Nanobody variants against an archaeal Holliday junction resolvase

The target is a Holliday junction resolvase from Archaea: MGKLKRGIAEEYLYKNKLQKSGNFVFRVAGSLSPADLIVVTKDKVKFIQVKYTKKKCYYFSRFDIEEWKNLKKLKEWNPNIEIEFVIIFKRGMGKKPRIVILRPSVDELPKKVEIPKD

The starting nanobody, numbered sequentially along its chain like the target: QVKLEESGGGLVQAGGSLRLSCAASGRTFSNLLMGWFRQTPGKERELVAAISPDGRDTHYADSVKGRFTISRDNAKSTVYLQMNSLKPEDTAVYYCAAFDLYTGPRYWGPGTQVTVSS

This is the structural model for those sequences.
């Protein structure tokens, strides 16, 4: 998986969902940004890190924890920035994915997140 | 720190064209997301167009789609706004904006006046 990472299709799907709401949304390679998606508005810029799983539970890795810490530092330093972790649970053909969004009010990432029940 | 300077504004008849330029200095230009905003008297500043650091992802306000084109030349540290089929409603001060995707601050130019006469 040289320069490609898992969940690129899911990142594009989520990007498209956000754009249908009228947002300017950019997908930027990780070497140029600490986040996968950038949303630009007149007042703020939102950094969104996207995670993907086909399982019913997502376990946060040490790498995920470090990413979250770094994004929170950006928010602390730049109040015009918003940050989110978005976990996409893919459920199979013909089914809508389930999504969990973690925002700045979360002090630490949990050990895991389960797929939301209907 | 990023310093931005717009040029290319002026008076033009409806149906005409103008090309705005924005020269950037200070930080590495190729890491910046660039945008154009405009403001008319008595109204809030609005986002007109934005372009990713590599130039491959662009977005436009609905009011200018098909008429305006944002582009960038990273070798010259310059972003452009080609404005075609101009309307009196496009009359505004146009501001260049830069956003550092890694550190988060947004920078503004002093603006350039565009006036479209009927």

Every structure and every effect on binding here is a computed prediction, and none is measured.

The first variant is D57Y/H59M, in the binder's CDR2. Asp57 forms a salt bridge with the target's Lys15 and rests on its Phe26, while His59 lies against the target's Gln19, Phe24, Val25 and Phe26 and hydrogen bonds to the Val25 backbone. The modelled interaction gets much weaker, and the nanobody has no reliable placement. Tyrosine lacks the charge and methionine cannot donate a side-chain hydrogen bond, so either loss could be responsible. The starting sequence remains the working design.

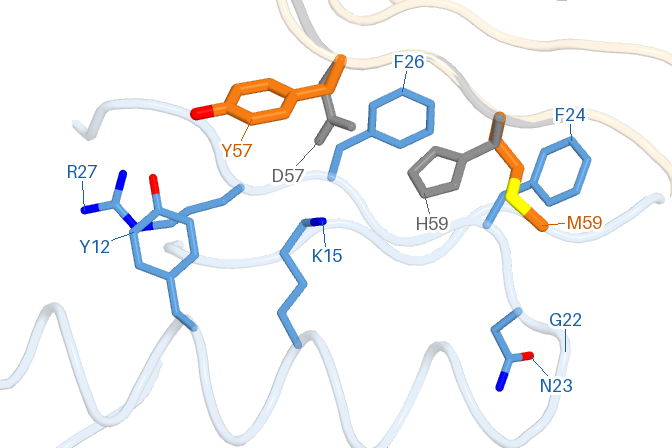
D57Y/H59M laid onto the earlier pose near the target's Lys15, Phe24 and Phe26, with old side chains gray, new ones orange and target residues blue. The close-ups each come from a single predicted structure, whose polar contacts are dashed; a bond that most other predictions lack is treated as absent in the text.

S52P changes a CDR2 serine that sits against the target's Phe26. It is predicted to impair binding severely, leaving the pose uncertain. Proline removes both a hydroxyl and a backbone NH and restricts the chain, which may distort the loop where it meets the aromatic ring.

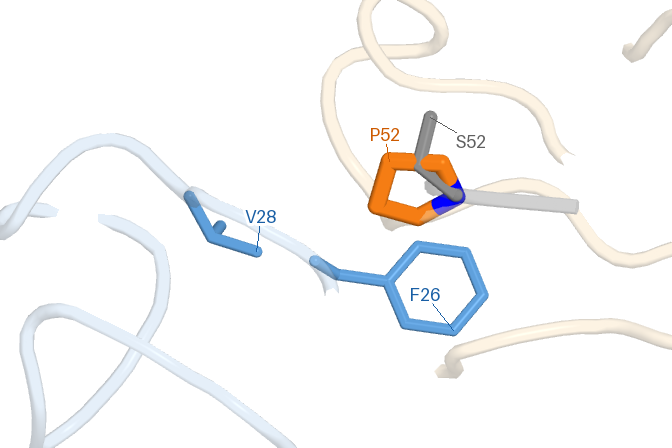
S52P beside the target's Phe26 and Val28.

D57L/F99M replaces the binder's partner for target Lys15 along with Phe99, a CDR3 residue that contacts target Val45. The pair is computed to be strongly unfavorable, with no dependable complex. Leucine is close to aspartate in shape but cannot form a salt bridge. That is a plausible cause, though the flexible methionine may also contribute.

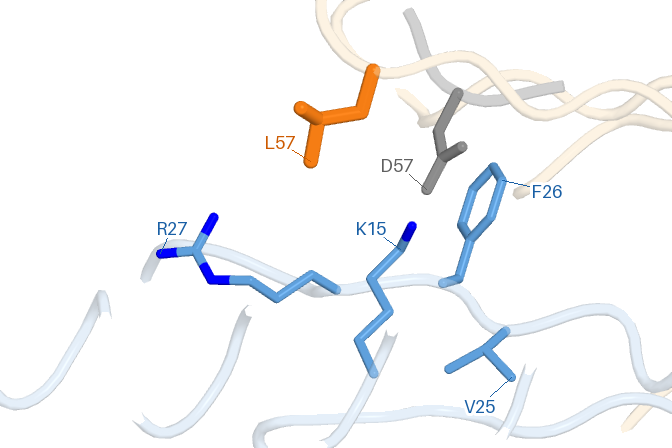
D57L with the target's Lys15, Phe26 and Arg27.

S52D/H59F/F99L alters two binder residues that touch target Phe26, and the phenylalanine on target Val45. Predicted binding falls sharply and the docking is unresolved. Aspartate brings a charge next to a nonpolar ring, and phenylalanine cannot make histidine's hydrogen bond to the target's Val25 backbone. The three effects cannot be separated.

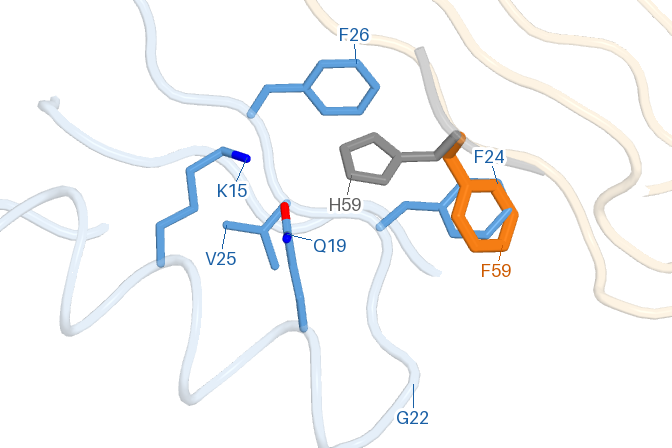
H59F superposed on the earlier pose, near the target's Gln19, Phe24, Val25 and Phe26.

H59W changes only the histidine that lies over the target's Phe24 to Phe26 strand. The modelled interaction becomes far weaker, with no convincing pose. Tryptophan still has a ring NH, but on a larger frame. The site probably needs a compact ring with its donor placed to reach the target's Val25 backbone, which none of the three replacements offers.

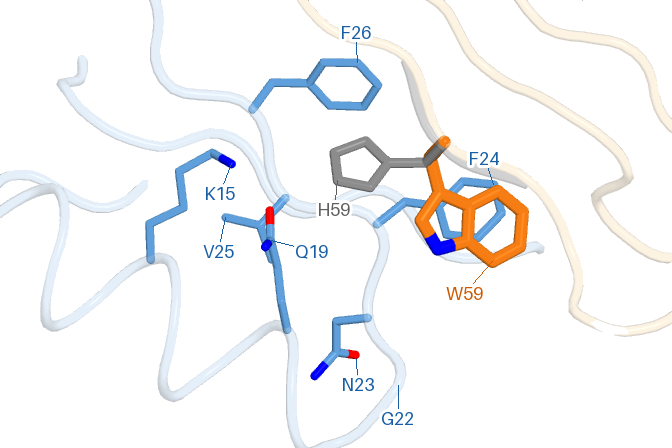
H59W placed on the earlier pose, with the target's Gln19, Phe24, Val25 and Phe26.

N31L/I51M/R106G touches all three binder loops. Asn31 only grazes target Leu32 and Ile51 only grazes target Phe26, whereas Arg106 hydrogen bonds to the backbone of the target's Thr41, Lys42 and Lys44. The combination is predicted to impair binding greatly, and no clear arrangement emerges. Removing the arginine side chain is the obvious suspect, although the other two mutations could disturb loop shape.

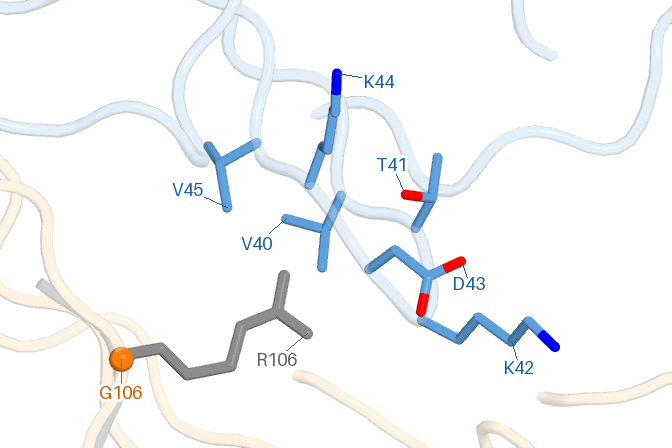
R106G overlaid on the earlier pose, beside the target's Thr41, Lys42 and Lys44.

I51M/F99I/L101E combines the marginal Ile51 with two CDR3 positions: Phe99, on target Val45, and Leu101, on target Val28 and Ile38. This is computed to be highly unfavorable, and the complex is poorly defined. Glutamate would face two aliphatic side chains that cannot compensate its charge, a likely cost whatever the other mutations do.

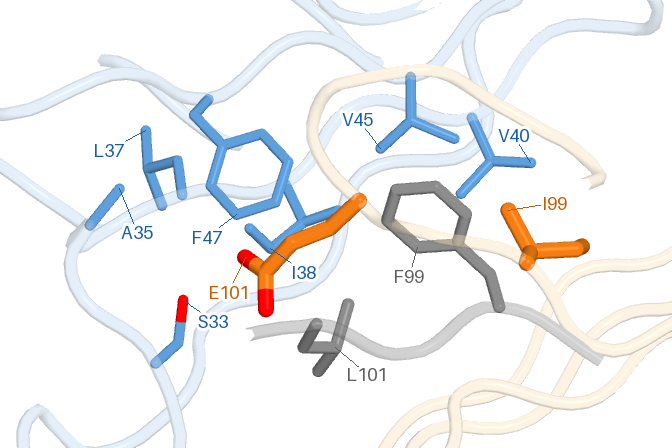
F99I/L101E laid onto the earlier pose, near the target's Ile38, Val40, Val45 and Phe47.

R106V changes just the arginine that reaches the target's Thr41 to Lys44 loop. The modelled interaction gets much weaker and loses its defined pose. Valine, like glycine, has neither the length nor the side-chain donors to engage that backbone, which suggests the arginine helps anchor the starting design.

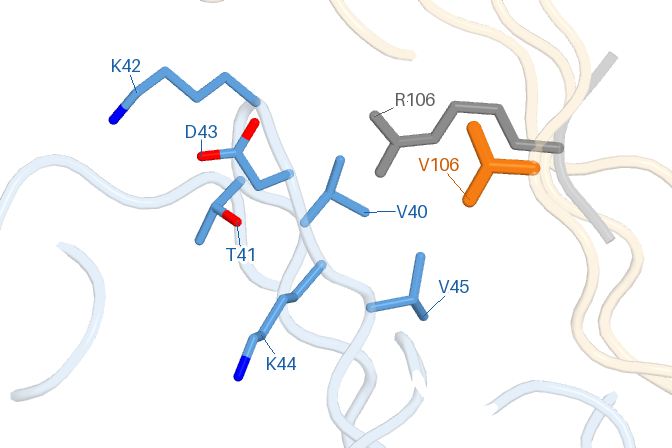
R106V next to the target's Thr41, Lys42, Lys44 and Val45.

L33S/F99R replaces the CDR1 leucine that covers the target's Phe26 and Val40, and the phenylalanine on its Val45. A large drop in binding is predicted, with no trustworthy placement. Both mutations put polar groups against a hydrophobic surface, and either could spoil the packing.

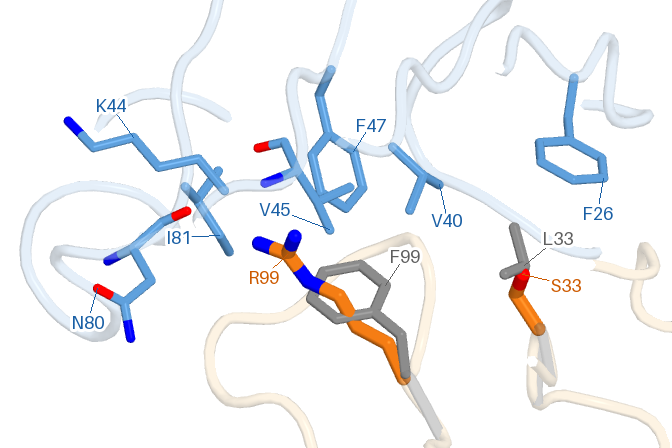
L33S/F99R superposed on the earlier pose, with the target's Phe26, Val40, Val45 and Phe47.

G104V adds a side chain at a CDR3 glycine that only brushes the target's Asn78 and Ile81. It is computed to be very unfavorable, and the binding mode becomes uncertain. Such light contacts do not explain the loss. The loop may need a backbone conformation, or a tight clearance, that a branched residue cannot manage.

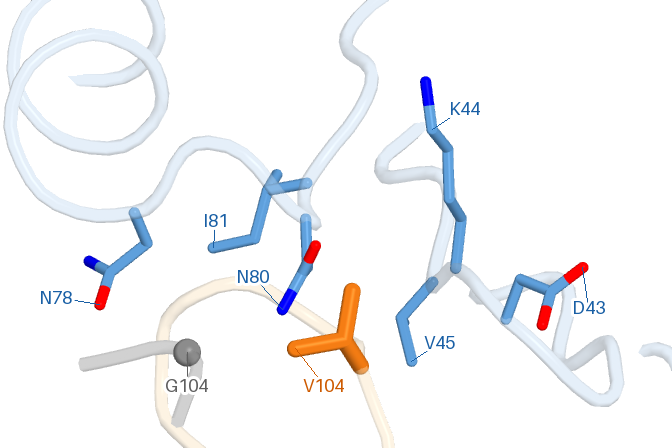
G104V placed on the earlier pose, near the target's Asn78 and Ile81.

D57T/Y102Q removes the binder's charge opposite target Lys15 and the CDR3 tyrosine that leans on target Pro34. The pair is predicted to impair binding heavily, without a settled pose. This is the third variant to fare badly with a neutral residue at binder position 57, but each carries a second mutation, and here the lost ring may matter too.

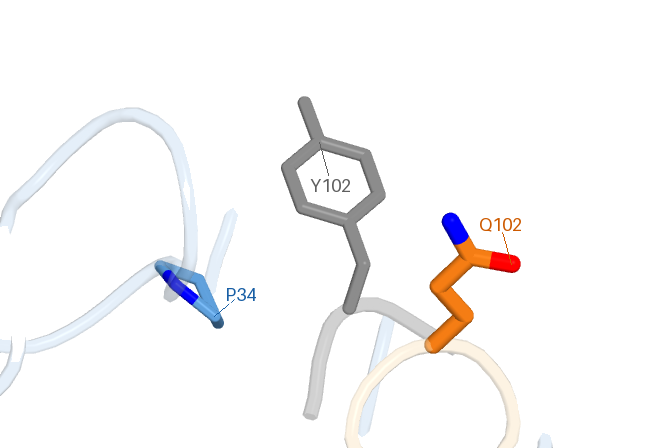
Y102Q beside the target's Pro34.

L33F enlarges the binder's leucine on target Phe26 and Val40. The modelled interaction weakens drastically, and no reliable complex forms. Phenylalanine is still hydrophobic, so the likely problem is shape: a broad, rigid ring may not fit the space the leucine fills.

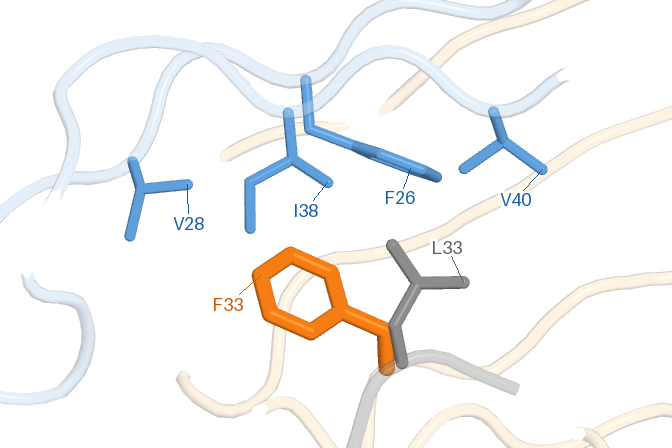
L33F among the target's Phe26, Val28, Ile38 and Val40.

L33I/F99L/Y102A changes binder residues that touch, in order, the target's Phe26 and Val40, its Val45, and its Pro34. Together they are computed to be strongly unfavorable, with the placement in doubt. The first two keep a sizeable hydrophobic side chain, while alanine removes a whole aromatic ring. That makes Y102A a reasonable suspect, though it is not isolated. The working design is still the starting sequence.

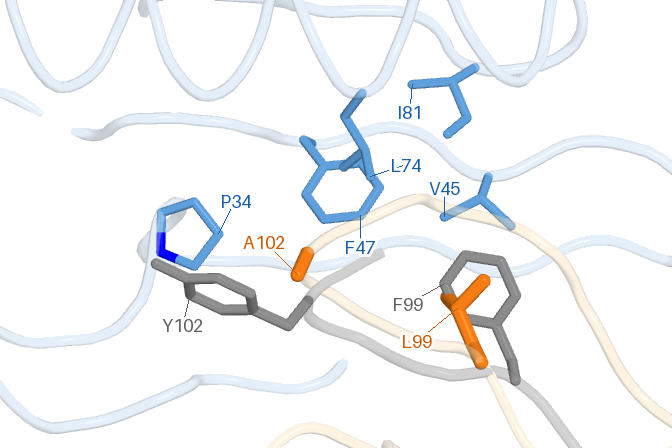
F99L/Y102A with the target's Pro34, Val45 and Phe47.

D57E lengthens by one carbon the binder's acid that pairs with target Lys15 and lies on target Phe26. It is predicted to improve binding. Glu57 keeps both contacts and adds a hydrogen bond to the backbone of target Arg27, although the binder's Tyr102 comes off target Pro34. The extra reach probably lets one carboxylate serve both the lysine and the strand, which the neutral replacements could not do. This variant becomes the working design.

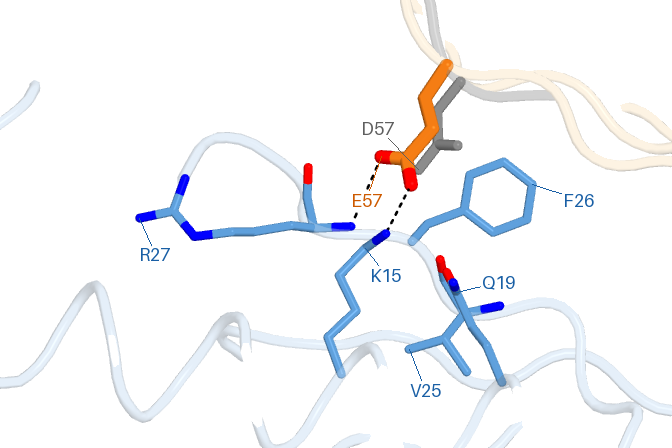
D57E with the target's Lys15, Phe26 and Arg27.

T58I/F99L/P105N is made on that background. The binder's Thr58 has no consistent contact with the target, Phe99 touches target Val45, and Pro105 skims target Asn78. The modelled interaction gets stronger. Leu99 now contacts the target's Phe47 as well as Val45, and Asn105 hydrogen bonds to its Asn78, while Ile58 stays out of the interface. The binder's Leu33 loses target Val40, and Arg106 loses its bond to the target's Lys42 backbone.

An amide can pair with asparagine where proline cannot, and leucine may settle more easily into the hydrophobic patch, but neither can be credited alone. F99L also appears in two earlier variants that fare badly, so its companions or the background probably account for those results. All three mutations join the working design.

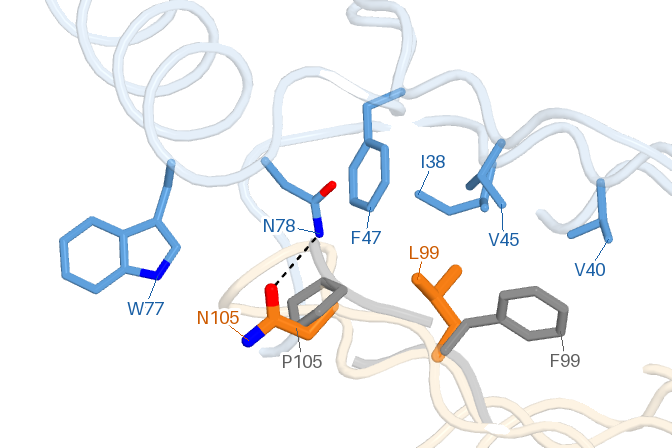
F99L/P105N near the target's Val45, Phe47, Trp77 and Asn78.

L33F/Y102N comes next. In the working design, Leu33 rests on target Phe26, and Tyr102 now lies against target Leu32 and hydrogen bonds to the backbone of target Ser31. The pair is predicted to impair binding severely, with no credible pose. L33F is already unfavorable alone in the starting design, and asparagine is probably too short to replace tyrosine's contacts. Neither is carried forward.

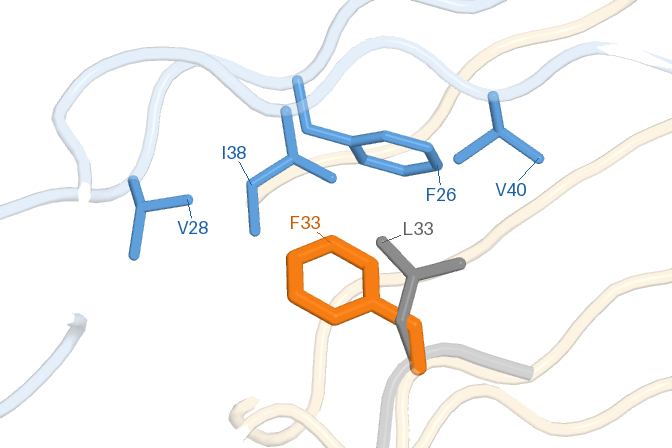
L33F beside the target's Phe26, Val28, Ile38 and Val40.

L33I/L101I swaps two binder leucines for their isomer, one on target Phe26 and the other on target Val28 and Ile38. The change is computed to be favorable. Ile33 keeps Phe26 and gains the target's Ile38. Ile101 keeps both its partners and adds target Ser33, through packing and a backbone hydrogen bond, while the binder's Leu99 loses target Phe47. Moving the branch point likely refines the fit without adding bulk, though the two mutations are not separated. L33I is evidently tolerated here, so its earlier poor showing may reflect Y102A or the different background. Both mutations are kept.

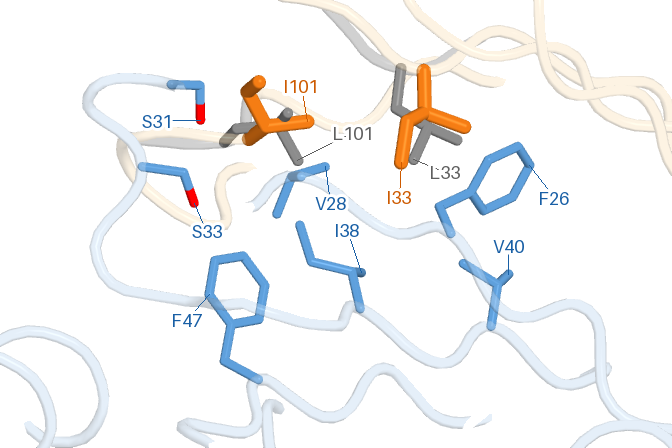
L33I/L101I with the target's Phe26, Val28, Ser33 and Ile38.

This working design, L33I/D57E/T58I/F99L/L101I/P105N, is the best overall. Its interface is confidently modelled, and it is predicted to bind far better than the start.

Its sequence is: QVKLEESGGGLVQAGGSLRLSCAASGRTFSNLIMGWFRQTPGKERELVAAISPDGREIHYADSVKGRFTISRDNAKSTVYLQMNSLKPEDTAVYYCAALDIYTGNRYWGPGTQVTVSS

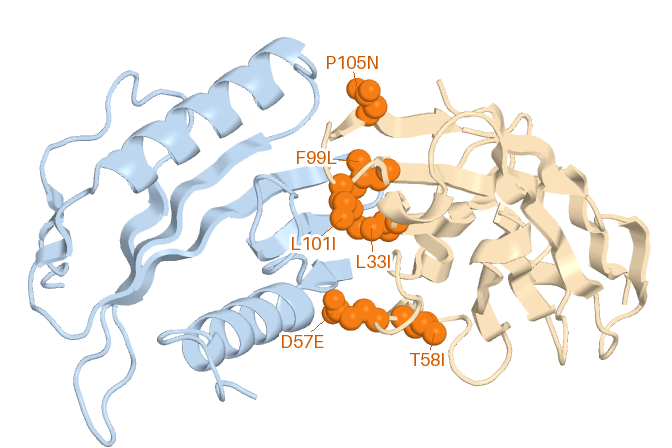
The whole final complex, with the target pale blue, the binder pale orange and side chains that differ from the start as orange spheres.

The predictions favor a binder that covers the target's hydrophobic strands with closely fitted side chains. Target Phe26 is central, touched by the binder's Ile33, Ala50, Ser52, Glu57 and His59. Medium aliphatic residues suit binder positions 33, 99 and 101, which together meet the target's Phe26, Val28, Ile38 and Val45. The framework, never mutated here, also takes part: the binder's Leu47 lies on the target's Phe24, Val40 and Thr41, and its Phe37 and Glu44 engage target Lys42 by packing and a salt bridge.

Around that core, the predictions favor polar groups with the right reach: glutamate at binder position 57 for target Lys15 and the Arg27 backbone, and histidine at 59 for the target's Val25 backbone. In CDR3, the best design has Tyr102 on the target's Leu32 and Ser33, the Thr103 backbone bonded to its Asn78, and Asn105 bonded to its Trp77 and Asn78. Arg106 is worth keeping, although it ends up packed against target Val45 instead of bonded to the loop backbone.

The clearest things to avoid, each computed to be very unfavorable alone, are phenylalanine at binder position 33, proline at 52, tryptophan at 59, and valine at 104 or 106. Evidence from combined mutations, which is less certain, also argues against neutralizing position 57, placing charges on the hydrophobic patch, or removing the ring at 102.